Biochemist: This site on the polymerase beta nucleotidyltransferase domain-containing protein mixes exposed aromatic rings with charges of both signs. A nanobody has to cover the greasy parts without burying a charge that has no partner.

The target sequence is: MYQTRRTNNQFSKRDEQDLKNFLPLLVKKYRPKKIILFGSRARGDANEKSDVDLVIVANLKVRFFKRIGMILDLYKGKRDLEPLVYTEVEFDKMIKEKRPFIEKVLKEGIILYENRYL

The starting nanobody, numbered sequentially rather than by an antibody scheme, is: EVQLQASGGGLVRPGGSLRLSCAASGFTFSDYMMMWVRQAPGKGLEWVSAINDLVGDTSYADSVKGRFTISRDNAKNTLYLQMNSLKPEDTAVYYCAKDNLGPRIRGIDYWGQGTQVTVSS

This is the structural model for those sequences.
Amino acid sequence: MYQTRRTNNQFSKRDEQDLKNFLPLLVKKYRPKKIILFGSRARGDANEKSDVDLVIVANLKVRFFKRIGMILDLYKGKRDLEPLVYTEVEFDKMIKEKRPFIEKVLKEGIILYENRYL
Amino acid sequence: EVQLQASGGGLVRPGGSLRLSCAASGFTFSDYMMMWVRQAPGKGLEWVSAINDLVGDTSYADSVKGRFTISRDNAKNTLYLQMNSLKPEDTAVYYCAKDNLGPRIRGIDYWGQGTQVTVSS
């Protein structure tokens, strides 16, 4: 299994530095399986004020909305972060059921990090 | 197409209760996170509450915690908001929405007319 991290080219130099600071902290603390950027920054139509929209696949043993708060507590960037955190089981279920939200994320999303185990 | 119609508003005195309903059609209701938002006179939209589609977890704005309860009935394609201990500050048009991210509102999409809630002595 190998992790992959990509810098999104839809970010300013400052926004890119904020992500460089944040993503390693997120990976170290919560050990996600995958981090996907989606929304306007993934599509290439973001502006300076656009949110940073993330889907994070991590097996956090807390209720859904608490996970969001945990991620936001790590984030020190200038732009508003919009994280959604799913367990692997939840993420796989959405894919199997072809839920419109996750199909959109997979279609337009940019993988910022992936931990692949064999 | 997607239709979201909120109802159940009205005039109540402070301390009163109301239950709002949101009838949904034009999409698979159970696949989406649902939210209530409100707009007070002369103000912008305020996120009120959200309910997750996968596990049914809920979240509330601090201003309504302990007083409001969001729920959904996927068999009836209906979202609910039980509002107890109403205050004058709760006076607003209430809308239901889908596909918004997290507990904060950004670029919210809502359909149909909202329902007016007026809390006045």
């Amino acid at each position: 299994m190998y992790q992959t991290r990509r810098t999104n080219n839809q970010f300013s130099k400052r926004d890119e530095q904020d992500l460089k600071n944040f993503l390693p902290l997120l990976v170290k603390k919560y050990r996600p399986k995958k981090i996907i950027l989606f929304g306007s920054r993934a599509r290439g139509d973001a502006n300076e004020k656009s949110d940073v929209d993330l889907v994070i696949v991590a097996n956090l043993k807390v209720r859904f909305f608490k996970r969001i708060g945990m991620i936001l507590d790590l984030y020190k960037g200038k732009r508003d972060l919009e994280p959604l955190v799913y367990t692997e089981v939840e993420f796989d279920k959405m894919i199997k059921e072809k839920r419109p939200f996750i199909e959109k994320v997979l279609k337009e999303g940019i993988i910022l990090y992936e931990n692949r185990y064999l | 197409e997607v239709q979201l119609q909120a109802s159940g508003g009205g005039l109540v005195r402070p301390g009163g209760s109301l239950r709002l309903s949101c009838a949904a059609s034009g999409f698979t209701f159970s696949d989406y996170m649902m939210m209530w938002v409100r707009q007070a006179p002369g103000k912008g939209l305020e996120w009120v509450s959200a309910i997750n589609d996968l596990v049914g977890d809920t979240s509330y704005a601090d201003s309504v915690k302990g007083r409001f309860t969001i729920s959904r009935d996927n068999a009836k394609n209906t979202l609910y908001l039980q509002m107890n201990s109403l205050k004058p500050e709760d006076t607003a048009v209430y809308y239901c929405a889908k596909d918004n991210l997290g507990p904060r509102i950004r670029g919210i999409d809502y359909w149909g007319q909202g329902t007016q809630v007026t809390v006045s002595s």

Structural biologist: The structures and the effects on binding are all computed, not measured.

Biochemist: Take D31F, in the binder's CDR1. Does predicted binding drop?

Structural biologist: No, it climbs, making this the running best. Asp31 forms a salt bridge with target Arg99 but sits near the like charge of Glu97. Phenylalanine lies against both and against target Pro100, so relieved repulsion and added surface probably outweigh the lost bridge.

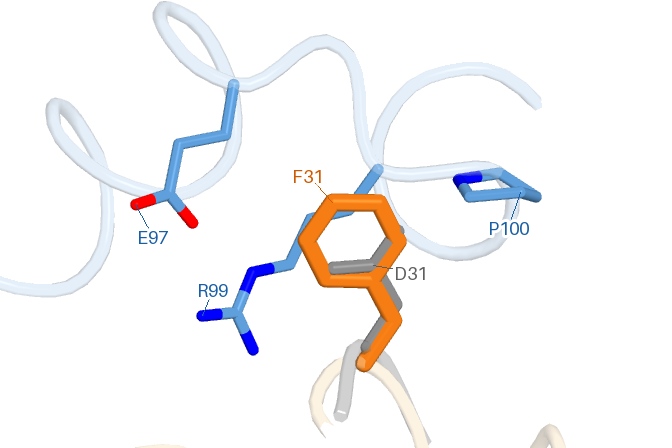
D31F beside target Glu97, Arg99 and Pro100, with the old side chain gray, the new one orange and the target blue. Throughout, dashed lines are the polar contacts of just the one model drawn; the description keeps to bonds found in a majority of the models.

Biochemist: How would you classify S30P/L54N/D57E?

Structural biologist: As affinity-reducing in the prediction. In CDR2, Leu54 touches target Tyr86, Glu90, Lys93, Met94 and Arg99, whereas asparagine keeps Met94 and hydrogen-bonds to Arg99. The binder's Glu57 loses a hydrogen bond to the target's Phe65 backbone, and Pro30 only grazes the target. The pose also shifts, so blame is hard to assign.

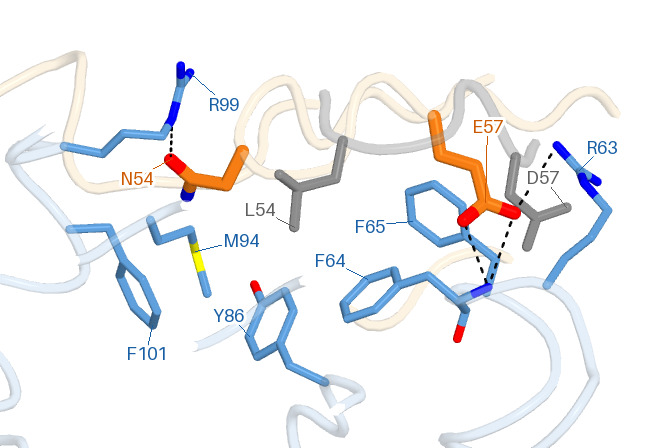
D57E and L54N with target Arg63, Phe64, Phe65, Tyr86, Met94 and Arg99.

Biochemist: Is the modelled effect of S30R/L101F on affinity positive, negative or null?

Structural biologist: Positive, and both changes are kept. In CDR3, binder residue 101 trades target Phe38 for the target's own Phe101, plausibly a favorable aromatic pairing. Binder Arg30 approaches the like charge of target Arg99, which doesn't explain a gain.

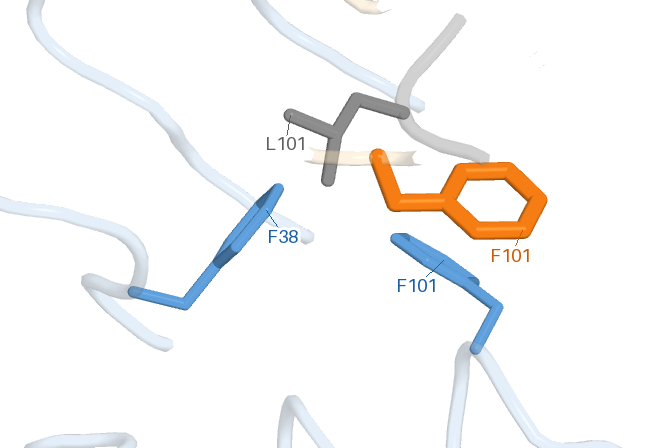
Binder L101F with target Phe38 and Phe101.

Biochemist: Does D57N lower predicted binding?

Structural biologist: Yes, sharply. Asp57 pairs with target Arg63 and hydrogen-bonds to the backbone of Phe64 and Phe65, while asparagine holds no lasting contact. The two are similar in size, so the carboxylate seems to matter.

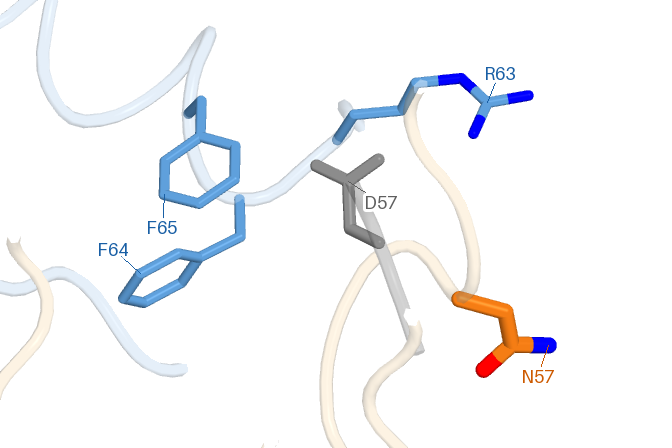
D57N with target Arg63, Phe64 and Phe65.

Biochemist: Is D53G, in the binder's CDR2, enhancing, reducing or neutral?

Structural biologist: Strongly affinity-reducing, by prediction. Glycine removes a salt bridge to target Arg99 and may loosen the loop, but the variant can't be placed reliably, so its contacts are unknown.

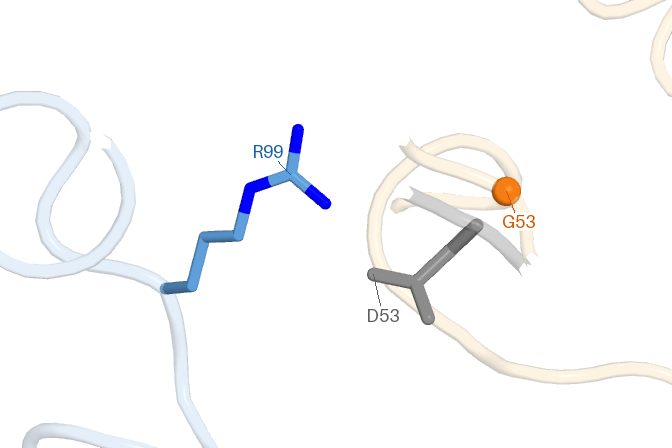
D53G laid onto the earlier design's pose, with target Arg99.

Biochemist: What effect is expected from V55T/S59E/D99S?

Structural biologist: A large positive one, and it becomes the running best. Binder Glu59 stays against target Phe65 and takes over the Arg63 salt bridge from binder Asp57. Thr55 touches target Glu90 as valine does, and binder residue 99 has no stable contact either way. The new bridge may help, but the credit can't be divided.

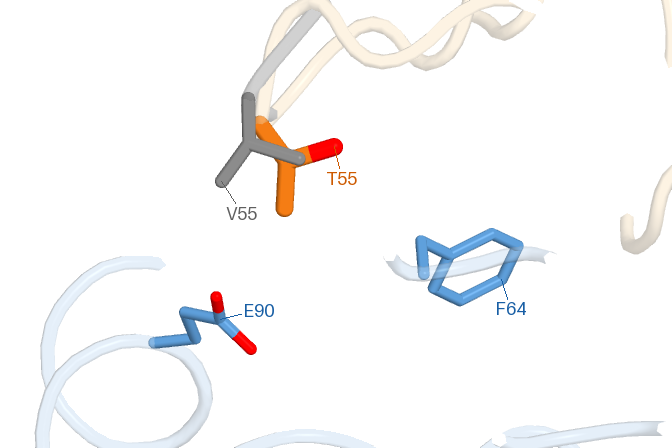
V55T with target Phe64 and Glu90.

Biochemist: Judge R30Y/F31D/L54V: does computed binding drop?

Structural biologist: Yes, it drops. In the running best, Arg30 pairs with target Glu97 and makes a backbone hydrogen bond with Arg99; tyrosine loses both. Asp31 regains its bridge to target Arg99 but leaves Glu97, and the shorter Val54 misses target Lys93. Any of these could contribute.

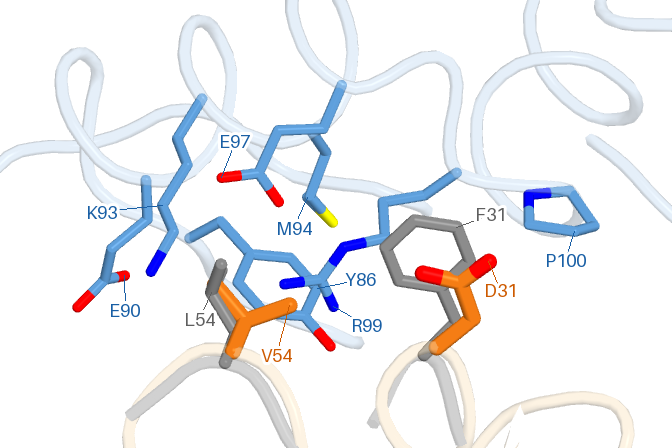
L54V and F31D with target Tyr86, Glu90, Lys93, Met94, Glu97, Arg99 and Pro100.

Biochemist: Where does D57T/P103Y fall?

Structural biologist: It greatly reduces predicted affinity. Thr57 merely brushes target Arg63, Phe64 and Phe65, without aspartate's hydrogen bond. In CDR3, Tyr103 meets target Phe65 and Ile68 as proline does, so I suspect position 57, though the added bulk may also cost something.

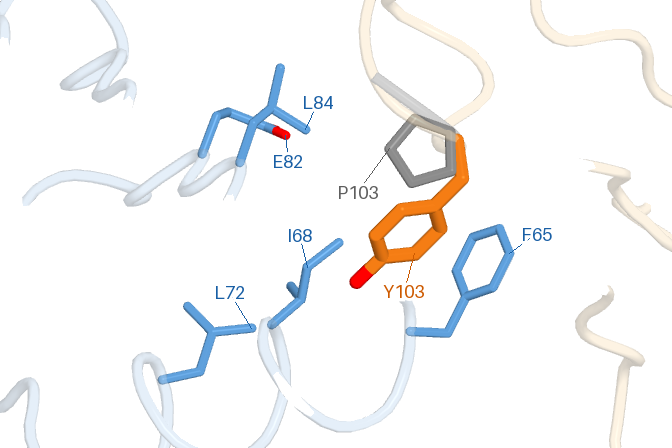
P103Y with target Phe65, Ile68, Leu72, Glu82 and Leu84.

Biochemist: And F31Y/Y32P: positive, negative or null?

Structural biologist: Strongly negative in the model. Tyr31 has no settled contact, and binder residue 32 moves from target Pro100 to Phe101. Proline restricts the backbone and may distort CDR1.

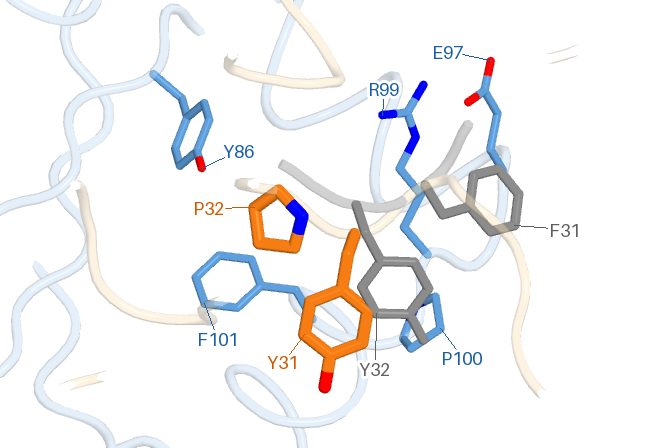
F31Y and Y32P with target Tyr86, Glu97, Arg99, Pro100 and Phe101.

Biochemist: Is binding expected to drop with L54D/P103V?

Structural biologist: Yes. Asp54 gains salt bridges to target Lys93 and Arg99, but gives up leucine's packing and nears the negative Glu97. Val103 keeps target Phe65 and loses Ile68. The new ion pairs apparently don't repay the lost nonpolar contact.

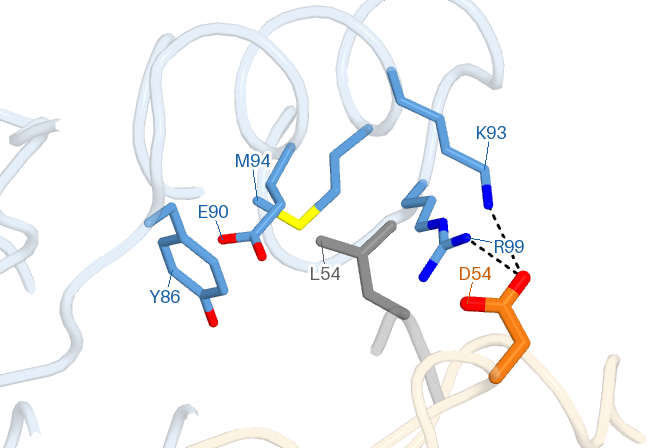
L54D with target Tyr86, Glu90, Lys93, Met94 and Arg99.

Biochemist: Classify R30E/L54W/E59Y.

Structural biologist: Predicted to be strongly affinity-reducing, with no trustworthy arrangement from which to read contacts. The changes remove the partners of target Glu97 and Arg63, and tryptophan may be too large for leucine's place, but that is inference.

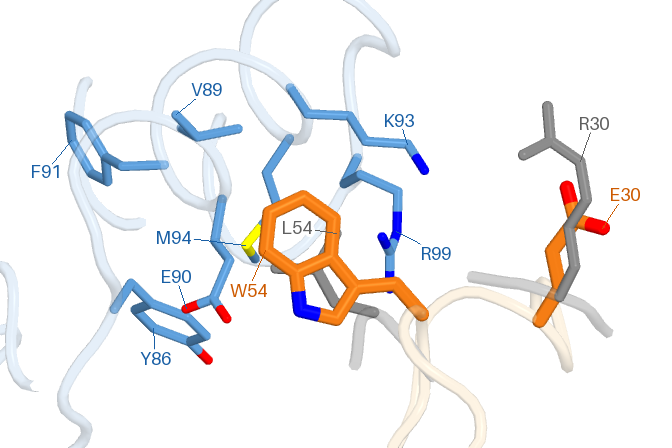
L54W and R30E with target Tyr86, Glu90, Lys93, Met94 and Arg99.

Biochemist: Which way does the reversion F101L move affinity?

Structural biologist: The predicted effect is negative. The binder's phenylalanine now reaches target Phe38, Glu82 and Phe101, while leucine reaches only Phe38. Since this change stands alone, it supports the value of the ring.

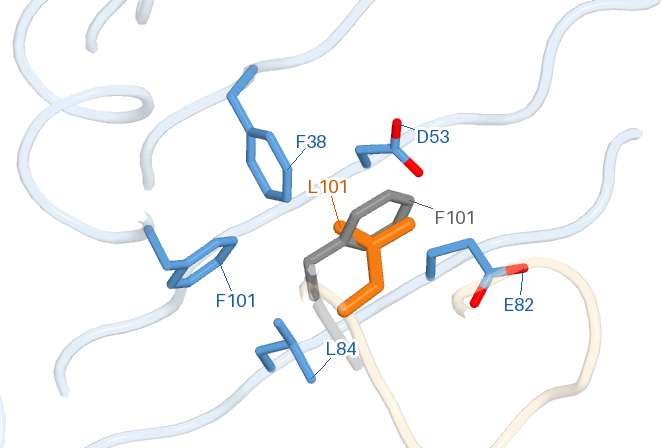
Binder F101L with target Phe38, Asp53, Glu82, Leu84 and Phe101.

Biochemist: Does R30Y/Y32L/R106L weaken modelled binding?

Structural biologist: Yes, greatly, and the complex is too uncertain to interpret. In the running best, CDR3's Arg106 bridges target Asp51, Asp53 and Glu82, which leucine can't do. Replacing Arg30, or Tyr32 where it rests on target Pro100, may add to the loss.

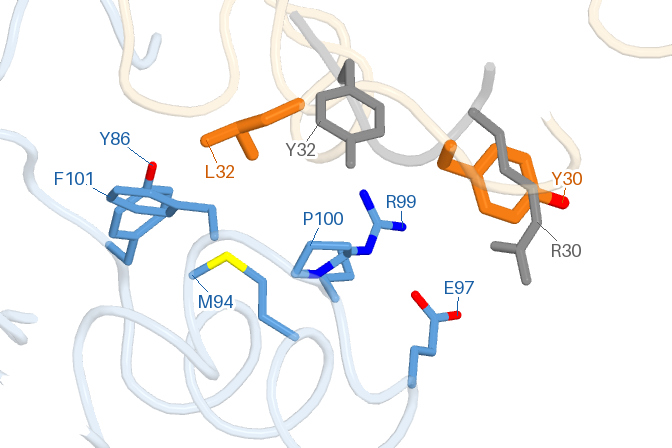
R30Y and Y32L laid onto the earlier design's pose, with target Glu97, Arg99, Pro100 and Phe101.

Biochemist: Is R30S/F31Y enhancing, reducing or neutral?

Structural biologist: About neutral in the prediction, so the running best stays. Ser30 loses the bridge to target Glu97, and Tyr31 keeps target Glu97 and Arg99 but not Pro100. That suggests Arg30 is dispensable, and that proline is the likelier problem in F31Y/Y32P.

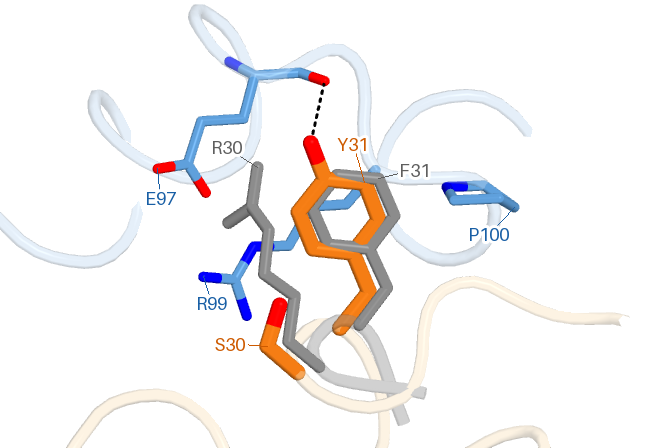
F31Y and R30S with target Glu97, Arg99 and Pro100.

Biochemist: What is the computed effect of D57M?

Structural biologist: Strongly negative. Methionine touches target Arg63 but loses Phe64, Phe65 and the backbone hydrogen bond. As with the other replacements here, it seems unable to stand in for a short carboxylate.

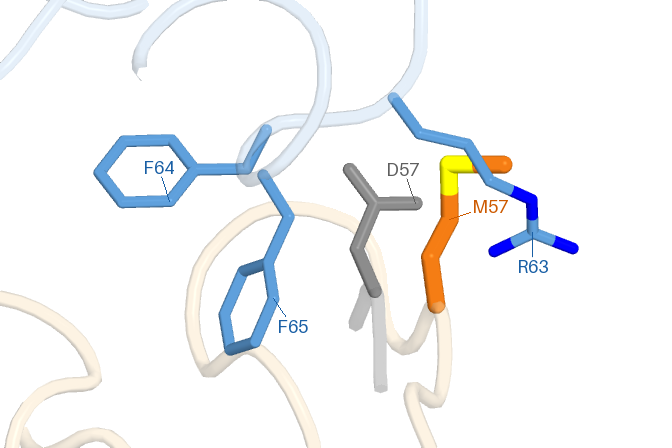
D57M with target Arg63, Phe64 and Phe65.

Biochemist: Does predicted binding drop with L54I?

Structural biologist: No, it holds about steady, and leucine stays. Isoleucine likewise meets target Tyr86, Glu90, Lys93 and Met94, so size and nonpolar character probably matter more than branching.

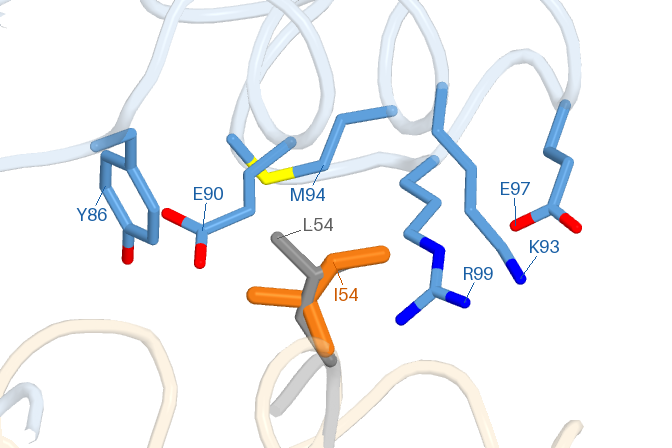
L54I with target Tyr86, Glu90, Lys93 and Met94.

Biochemist: Which design is best overall?

Structural biologist: The one carrying S30R/D31F/V55T/S59E/D99S/L101F. It is predicted to bind far better than the start, with a confidently modelled interface.

Its sequence is: EVQLQASGGGLVRPGGSLRLSCAASGFTFRFYMMMWVRQAPGKGLEWVSAINDLTGDTEYADSVKGRFTISRDNAKNTLYLQMNSLKPEDTAVYYCAKSNFGPRIRGIDYWGQGTQVTVSS

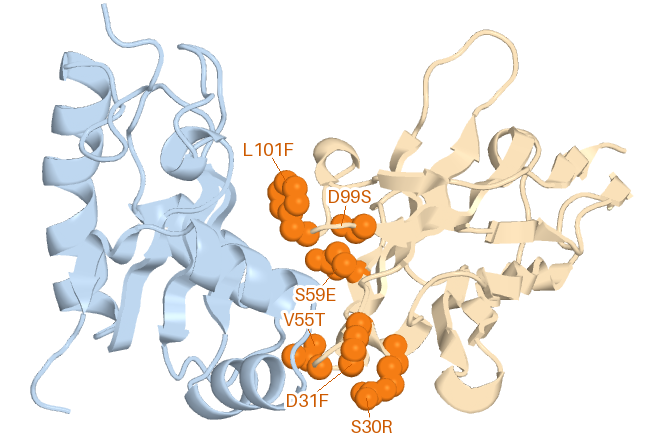
The final complex, with the target pale blue, the binder pale orange and the side chains that differ from the start as orange spheres.

Biochemist: So what does this target want from a binder?

Structural biologist: In CDR2, the predictions favor aspartate at 57 against the target's Phe64 backbone, aspartate at 53 facing target Arg99, and leucine or isoleucine at 54 beside target Tyr86 and Met94. They also favor aromatic rings at 31, over target Glu97 and Arg99, and at 101, by target Phe38 and Phe101. Binder Glu59 opposite target Arg63, and binder Arg106 at the acidic cluster, look useful too, though that evidence comes only from combined changes.

The predictions disfavor replacing the binder's Asp57 or Asp53, or returning 101 to leucine. Less certainly, they argue against proline at 32 and against polar, smaller or much bulkier side chains at 54, even when these offer new salt bridges.